A phenylalanine with a glutamate for its next-door neighbour captured the character of this site: a largely helical surface where aromatic rings and small alanines lay among charged side chains. It belonged to our target, a NinB family protein from Pseudomonadota.

The target had this sequence: MTRRTFFLAHEQARRNVADFAQKAPDGWMVVFSEPRKKRAQEEKYHAMIAEIASQVEHIGRKWDADDMKRLLVDEFADEMRLAGTPLHHDGRVTVSFDGRRTVQLGIQTAEFYVKEAAQFIEFLYAFGAARDVVFSE

We began with a minibinder of 78 residues: MSEESLTLSDVLSSLSPEEMRAYFRAVFALRKKLNPEEMKEFRKAFIEEFRRAGFKNAEEIEEFKERFLERVLRRKRR

The predicted pose of the binder on its target:
Amino acid sequence: MTRRTFFLAHEQARRNVADFAQKAPDGWMVVFSEPRKKRAQEEKYHAMIAEIASQVEHIGRKWDADDMKRLLVDEFADEMRLAGTPLHHDGRVTVSFDGRRTVQLGIQTAEFYVKEAAQFIEFLYAFGAARDVVFSE
Amino acid sequence: MSEESLTLSDVLSSLSPEEMRAYFRAVFALRKKLNPEEMKEFRKAFIEEFRRAGFKNAEEIEEFKERFLERVLRRKRR
Repeated sequence: MTRRTFFLAHEQARRNVADFAQKAPDGWMVVFSEPRKKRAQEEKYHAMIAEIASQVEHIGRKWDADDMKRLLVDEFADEMRLAGTPLHHDGRVTVSFDGRRTVQLGIQTAEFYVKEAAQFIEFLYAFGAARDVVFSE
Repeated sequence: MSEESLTLSDVLSSLSPEEMRAYFRAVFALRKKLNPEEMKEFRKAFIEEFRRAGFKNAEEIEEFKERFLERVLRRKRR
């Protein structure tokens, strides 16, 4: 057994976590985290991004879904950052090993919490509405 | 634990999907007319209004946005 996962959904689960922590082998690590996004949320915002990509131009051209995703995620992350509540895996920029180039590590939606994915979906609806995007639902 | 302050993320997570969408629509509309410092004021005022009274529906968020905008524009013209 190399990993044990509990969801803190009710009091018994909390007691089970406490009990396991008392009995866990020395040197084991404990991680508390928000739940990650659900598959349905991921499918939803990817469909919405594709619909935005097919209907919205940026700098006089259309962009494919992958590039539009990068643009939309960056816009969302900036809005959350400006509001003082950055995404838990906010985008990263670093430098190459020789220090002469910048390296964009990107923002990964795969790491969104459930609440972040929900917020992103509503952000996309609002973004699309401002640009007359038609979402299929 | 974290301090007792409310974050925007906490507020948005407490809203219905339609209310959350109304928040982002308000942001997009205001960014066309307001500078970054005024946008920071809006985000802060939104959190405070949520704490004070909450929002009943998306229309109340739109009304709050219009009241905020009118106040800022009046301040700048006078």

All structures were computed rather than measured, as was every verdict on whether binding rose, fell or held.

The first design carried R43W. In the binder's third helix, R43 had formed a salt bridge with target E79 and leaned on L82 and A83. With R43W in place, predicted binding was stronger than for the starting design. The tryptophan kept the nonpolar contacts, binder F24 reached target F76, and binder R31 lost its bridge to E75. Better packing may have outweighed the lost charge pairs, and this became the running best.

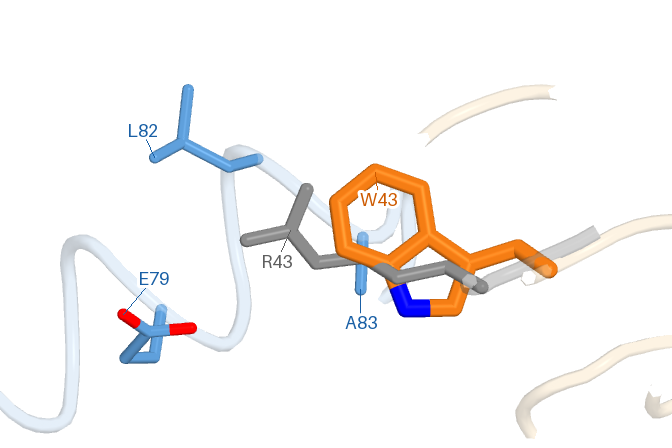
R43W is shown with the old side chain gray, the new one orange, and target E79, L82 and A83 blue. Each close-up shows one of several predicted models, with close polar atoms joined by dashes; only those that persist from model to model count as bonds in the text.

Next came R25A, in the second helix, where the arginine had rested against target A126. For this variant, computed affinity declined sharply. No reliable bound arrangement emerged, and that modest contact hardly explained so large a loss.

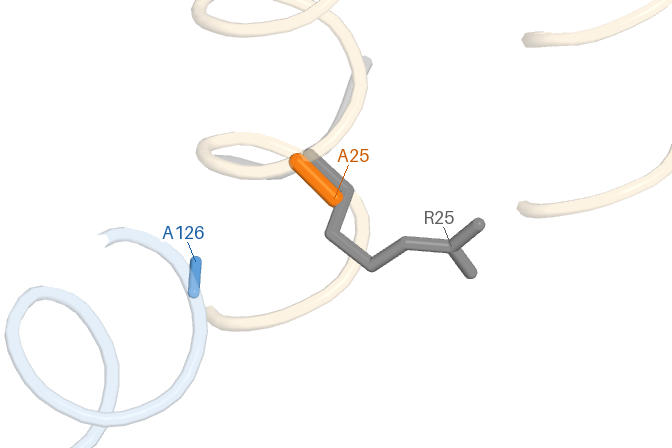
R25A is shown beside target A126.

S13D+M20T+W43R changed a serine that grazed target K115 and Q119, a methionine lying against Q119 and E122, and the tryptophan on L82 and A83. With these mutations, the binder's engagement was predicted to be impaired. D13 paired with K115 and hydrogen-bonded to Q119, T20 kept the methionine's partners, and R43 recovered E79. Packing lost by binder L8, F24 and F28 may have offset those gains, though no mutation could be blamed alone.

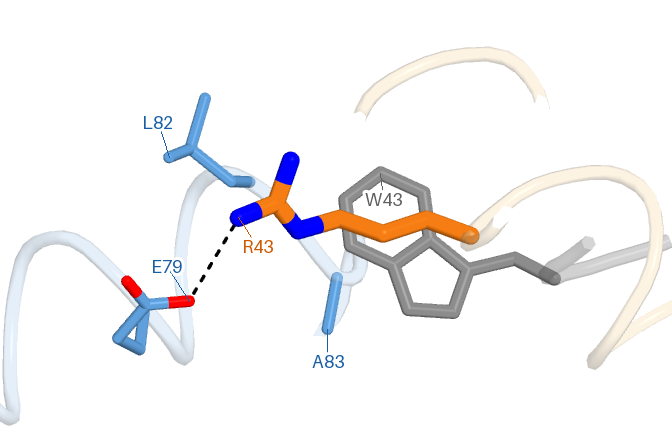
W43R is shown with target E79, L82 and A83.

R21K replaced a second-helix arginine that bridged to target E122 and lay along Y125 and A126. With R21K, the design ranked far below the running best in predicted binding. It could not be placed on the target with confidence. Since lysine kept the charge, arginine's reach or its broad guanidinium group probably mattered.

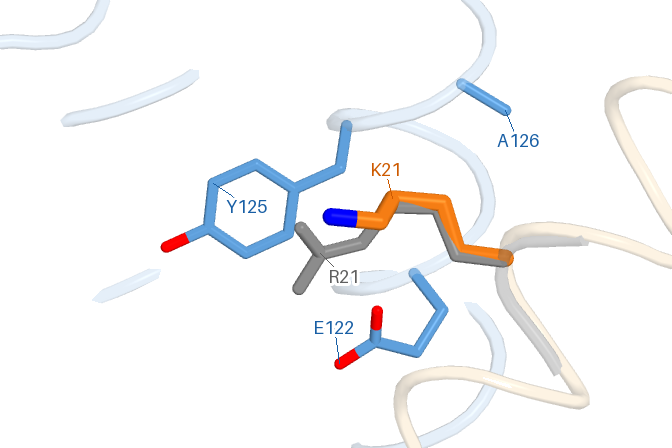
R21K is shown with target E122, Y125 and A126.

M20T, on its own, shortened the second-helix side chain touching target Q119 and E122. The variant's modelled affinity was roughly maintained. Threonine met the same partners, suggesting that methionine's length was dispensable. The R43W design remained the running best.

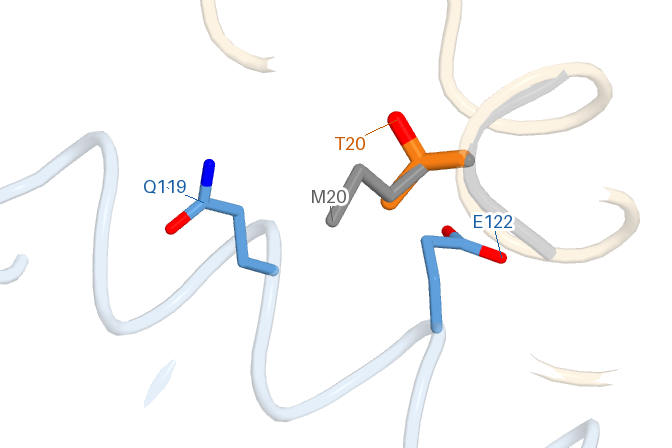
M20T is shown with target Q119 and E122.

F28V removed a second-helix ring nestled against target E79, F123, A126 and F127. It yielded a binder expected to grip far less firmly than the running best. No convincing complex was found. A short, branched valine presumably could not span that largely nonpolar patch.

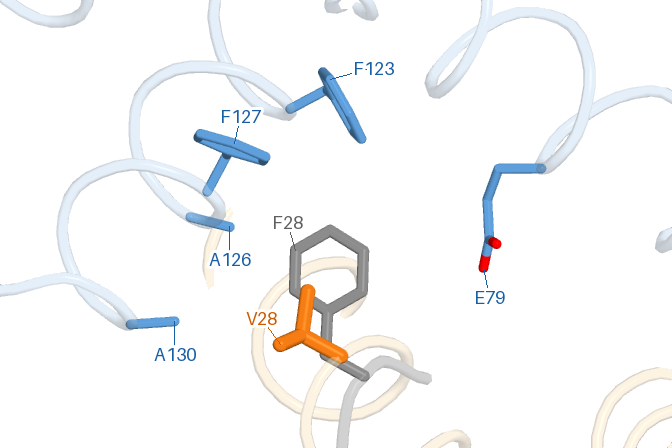
F28V is shown with target E79, F123, A126, F127 and A130.

L8Q+F24M altered a first-helix leucine on target A83 and T85, along with the ring that contacted F76, M80, E122 and F123. With both in place, predicted binding was much weaker than for the running best. The binder's placement became uncertain. Either a polar group at position 8 or the missing ring at 24 could have been responsible.

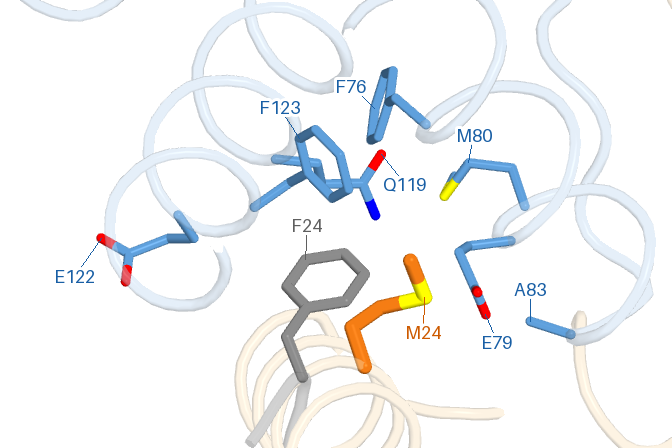
F24M is shown with target F76, E79, M80, A83, Q119, E122 and F123.

F24L+R31L replaced that same ring and a second-helix arginine then paired with target E79. For this variant, computed affinity fell steeply. There was no trustworthy complex to inspect, and the cost of losing aromatic packing could not be separated from that of losing the salt bridge.

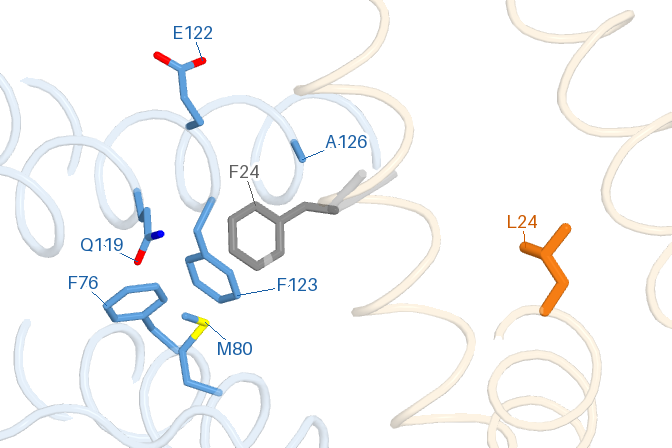
F24L, laid onto the earlier design's pose, is shown with target F76, M80, Q119, E122, F123 and A126.

R31K+W43R+R78Q involved the arginine bridging to target E79, the tryptophan on L82 and A83, and the binder's terminal residue, which had no regular partner. Taking these on was predicted to impair engagement severely. K31 and R43 both paired with E79, but binder L8 lost target T85, F24 lost F76, and F28 lost E79. Looser packing may have contributed, though the contacts did not account for the size of the drop.

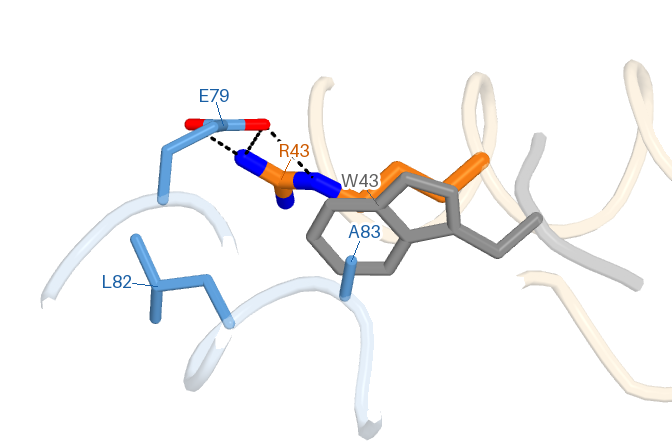
W43R is shown near target E79, L82 and A83.

M20W put a bulky ring where methionine had met target Q119 and E122. With it, the design likely ranked far below the running best as a binder. It had no well-defined position on the target. Given that threonine had been tolerated, crowding seemed a reasonable explanation.

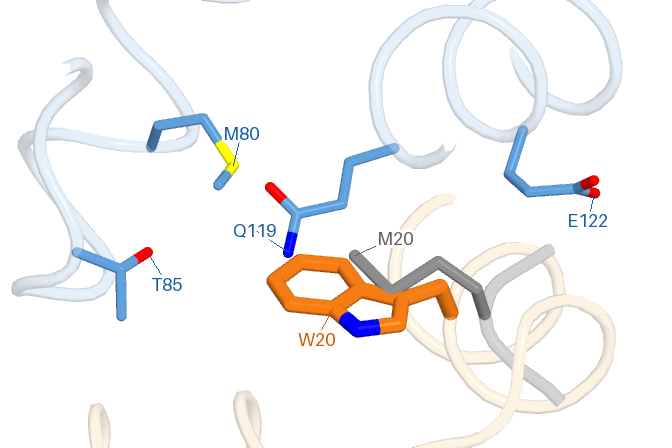
M20W is shown with target M80, T85, Q119 and E122.

R21M removed the charge from the side chain that paired with target E122 and touched Y125 and A126. The variant's predicted affinity decreased greatly. Methionine still reached Y125 and A126 but let go of E122. Together with the lysine result, this suggested that the position needed both arginine's charge and its shape.

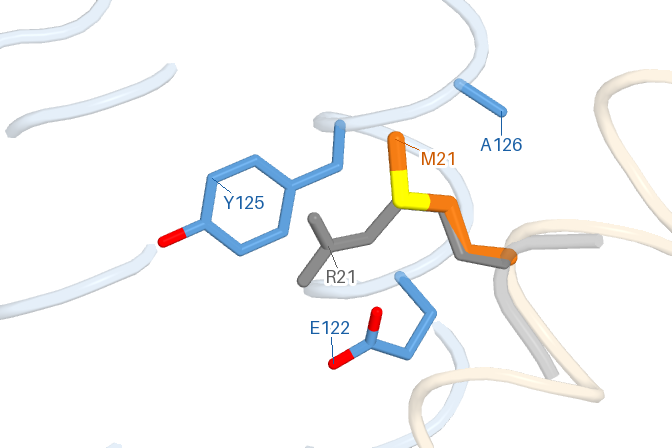
R21M is shown with target E122, Y125 and A126.

L8P+W43R exchanged the leucine on target A83 and T85 and the tryptophan on L82 and A83. It yielded a binder predicted to grip more firmly than the running best. P8 settled against target G84, R43 regained its bridge to E79, binder L12 reached M80, and binder R31 paired with E75 again.

Because position 43 had reverted, this design differed from the start only by L8P, so its advantage over the start belonged to the proline. Proline is often comfortable at the beginning of a helix, and its compact ring may have suited the target's loop. This became the running best.

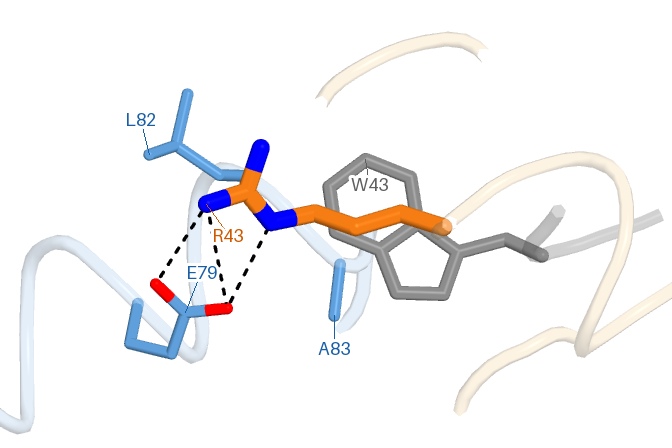
W43R is shown beside target E79, L82 and A83.

M20T+R25A+R31K ran along the second helix, where M20 touched target Q119 and E122, R25 now only brushed A126, and R31 bridged to E75. With these in place, modelled binding was stronger than for the running best. T20 and A25 kept their predecessors' contacts, while K31 paired with both E75 and E79.

That shared bridge might have helped, but no design isolated it. Notice that R25A, so costly earlier in the predictions, was accommodated here, perhaps because the arginine was now scarcely engaged. All three mutations were carried forward.

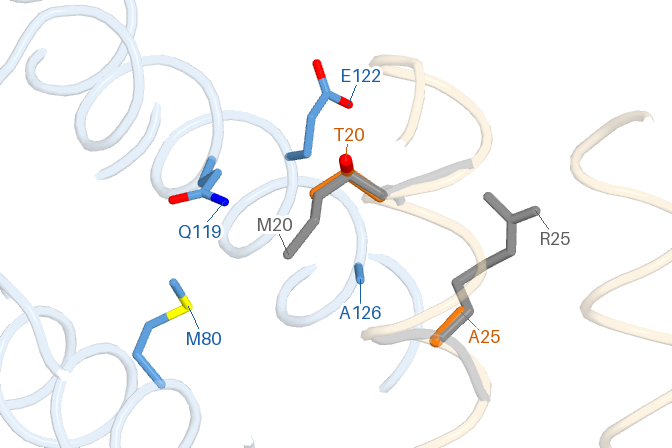
M20T+R25A is shown with target M80, Q119, E122 and A126.

K76R changed a lysine in the binder's fourth helix that had no lasting contact with the target. For this variant, computed affinity held about steady. Arginine found no partner either, as seemed natural for a conservative swap away from the interface, and it was not kept.

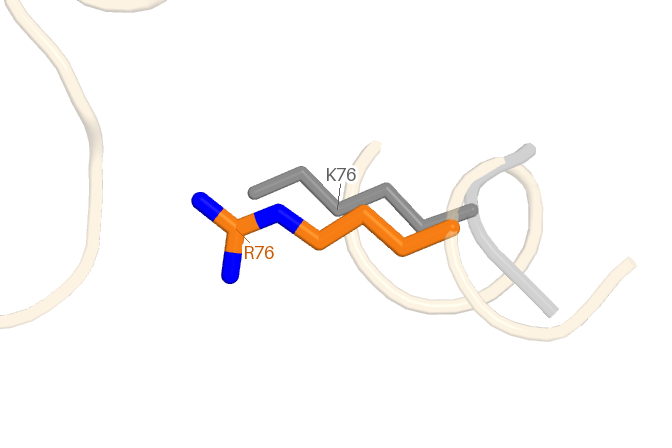
K76R is shown with no target residue near enough to draw.

S9A removed a first-helix hydroxyl that hydrogen-bonded to target T85. With this mutation, engagement was expected to be essentially preserved. Alanine only skimmed T85, so the bond probably added little, as often happens when water can take its place. The running best kept its serine.

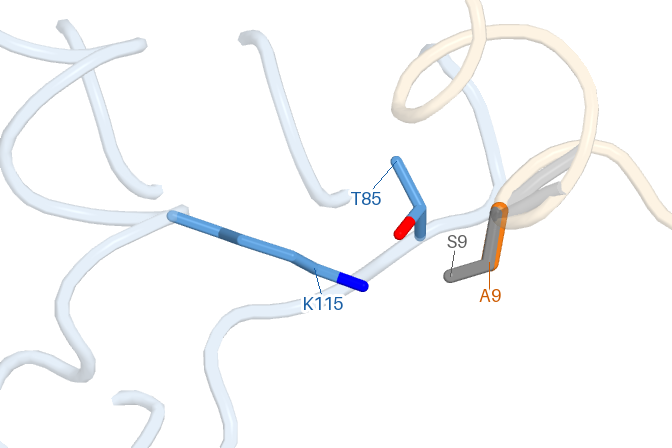
S9A is shown with target T85 and K115.

F24L, now alone, replaced the ring seated against target F76, M80 and F123. With F24L, the design ranked far below the running best in predicted binding. Leucine held on to F123 but lost F76 and M80. Being hydrophobic was apparently not enough without the breadth of the ring.

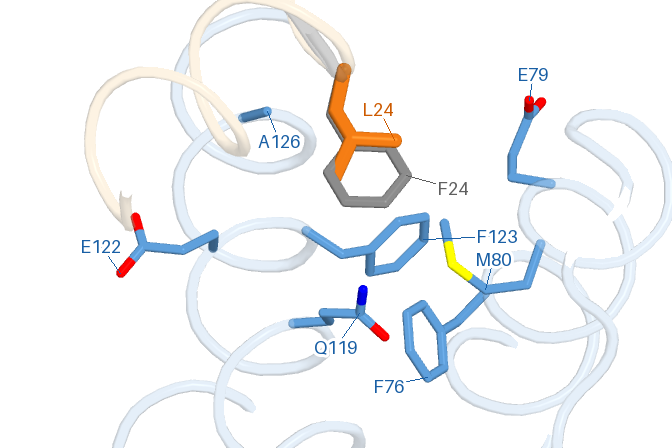
F24L is shown with target F76, E79, M80, Q119, E122, F123 and A126.

P17R+F24A+A25M changed a second-helix proline resting on target E122, that same ring, and the alanine grazing A126. The variant's modelled affinity decreased drastically. No dependable complex emerged. Losing F24 was the obvious suspect, although the other mutations could not be cleared.

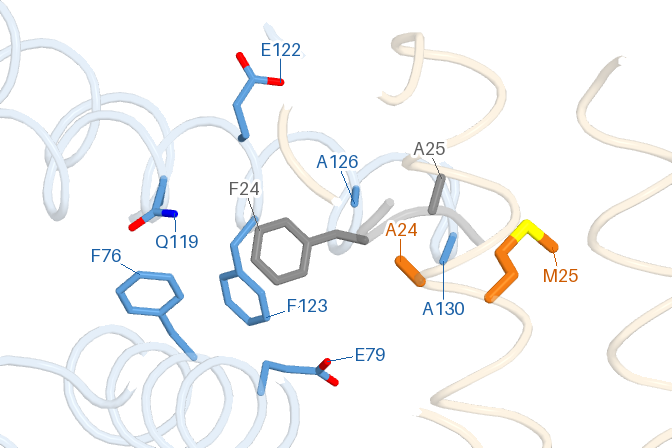
F24A+A25M is shown with target F76, E79, Q119, E122, F123, A126 and A130.

S13D+R52E put acids in place of a serine lightly touching target K115 and Q119 and a third-helix arginine with no stable partner on the target. It yielded a binder expected to grip less firmly than the running best. D13 again bridged to K115 and hydrogen-bonded to Q119, while E52 stayed unengaged. Binder L12 and Y23 gained contacts with target M80 and A83, respectively, and S9 lost its bond to T85. The contacts did not explain the decline, though stripping water from an aspartate can cost more than its new bonds repay.

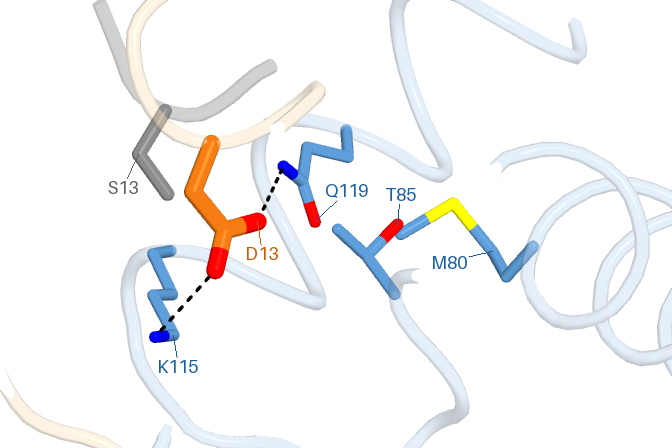
S13D is shown with target M80, T85, K115 and Q119.

The best design overall was therefore L8P+M20T+R25A+R31K, which had a confidently modelled interface and was predicted to bind far better than the start.

Its sequence was: MSEESLTPSDVLSSLSPEETRAYFAAVFALKKKLNPEEMKEFRKAFIEEFRRAGFKNAEEIEEFKERFLERVLRRKRR

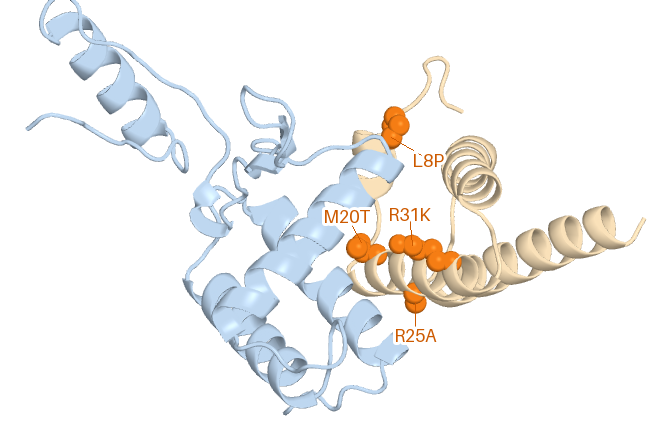
The final complex is shown with the target pale blue, the binder pale orange, and side chains that differ from the start as orange spheres.

So what did this target want? The predictions favored phenylalanines at binder positions 24 and 28, the former against target F76, M80 and F123 and the latter against F123, A126 and F127. Beside them, they favored arginine at 21, pairing with target E122 while lying along Y125 and A126. Around that core, the best design offered proline at 8 to the target's loop, a small threonine at 20, and positive side chains at 31 and 43 to the acidic patch of E75 and E79, although tryptophan also served at 43.

The predictions argued against shrinking either ring, replacing R21 even with lysine, or putting a bulky ring at 20. They also gave no reason to collect salt bridges for their own sake, since both designs with aspartate at 13 gained a charged partner and still lost ground in computed binding.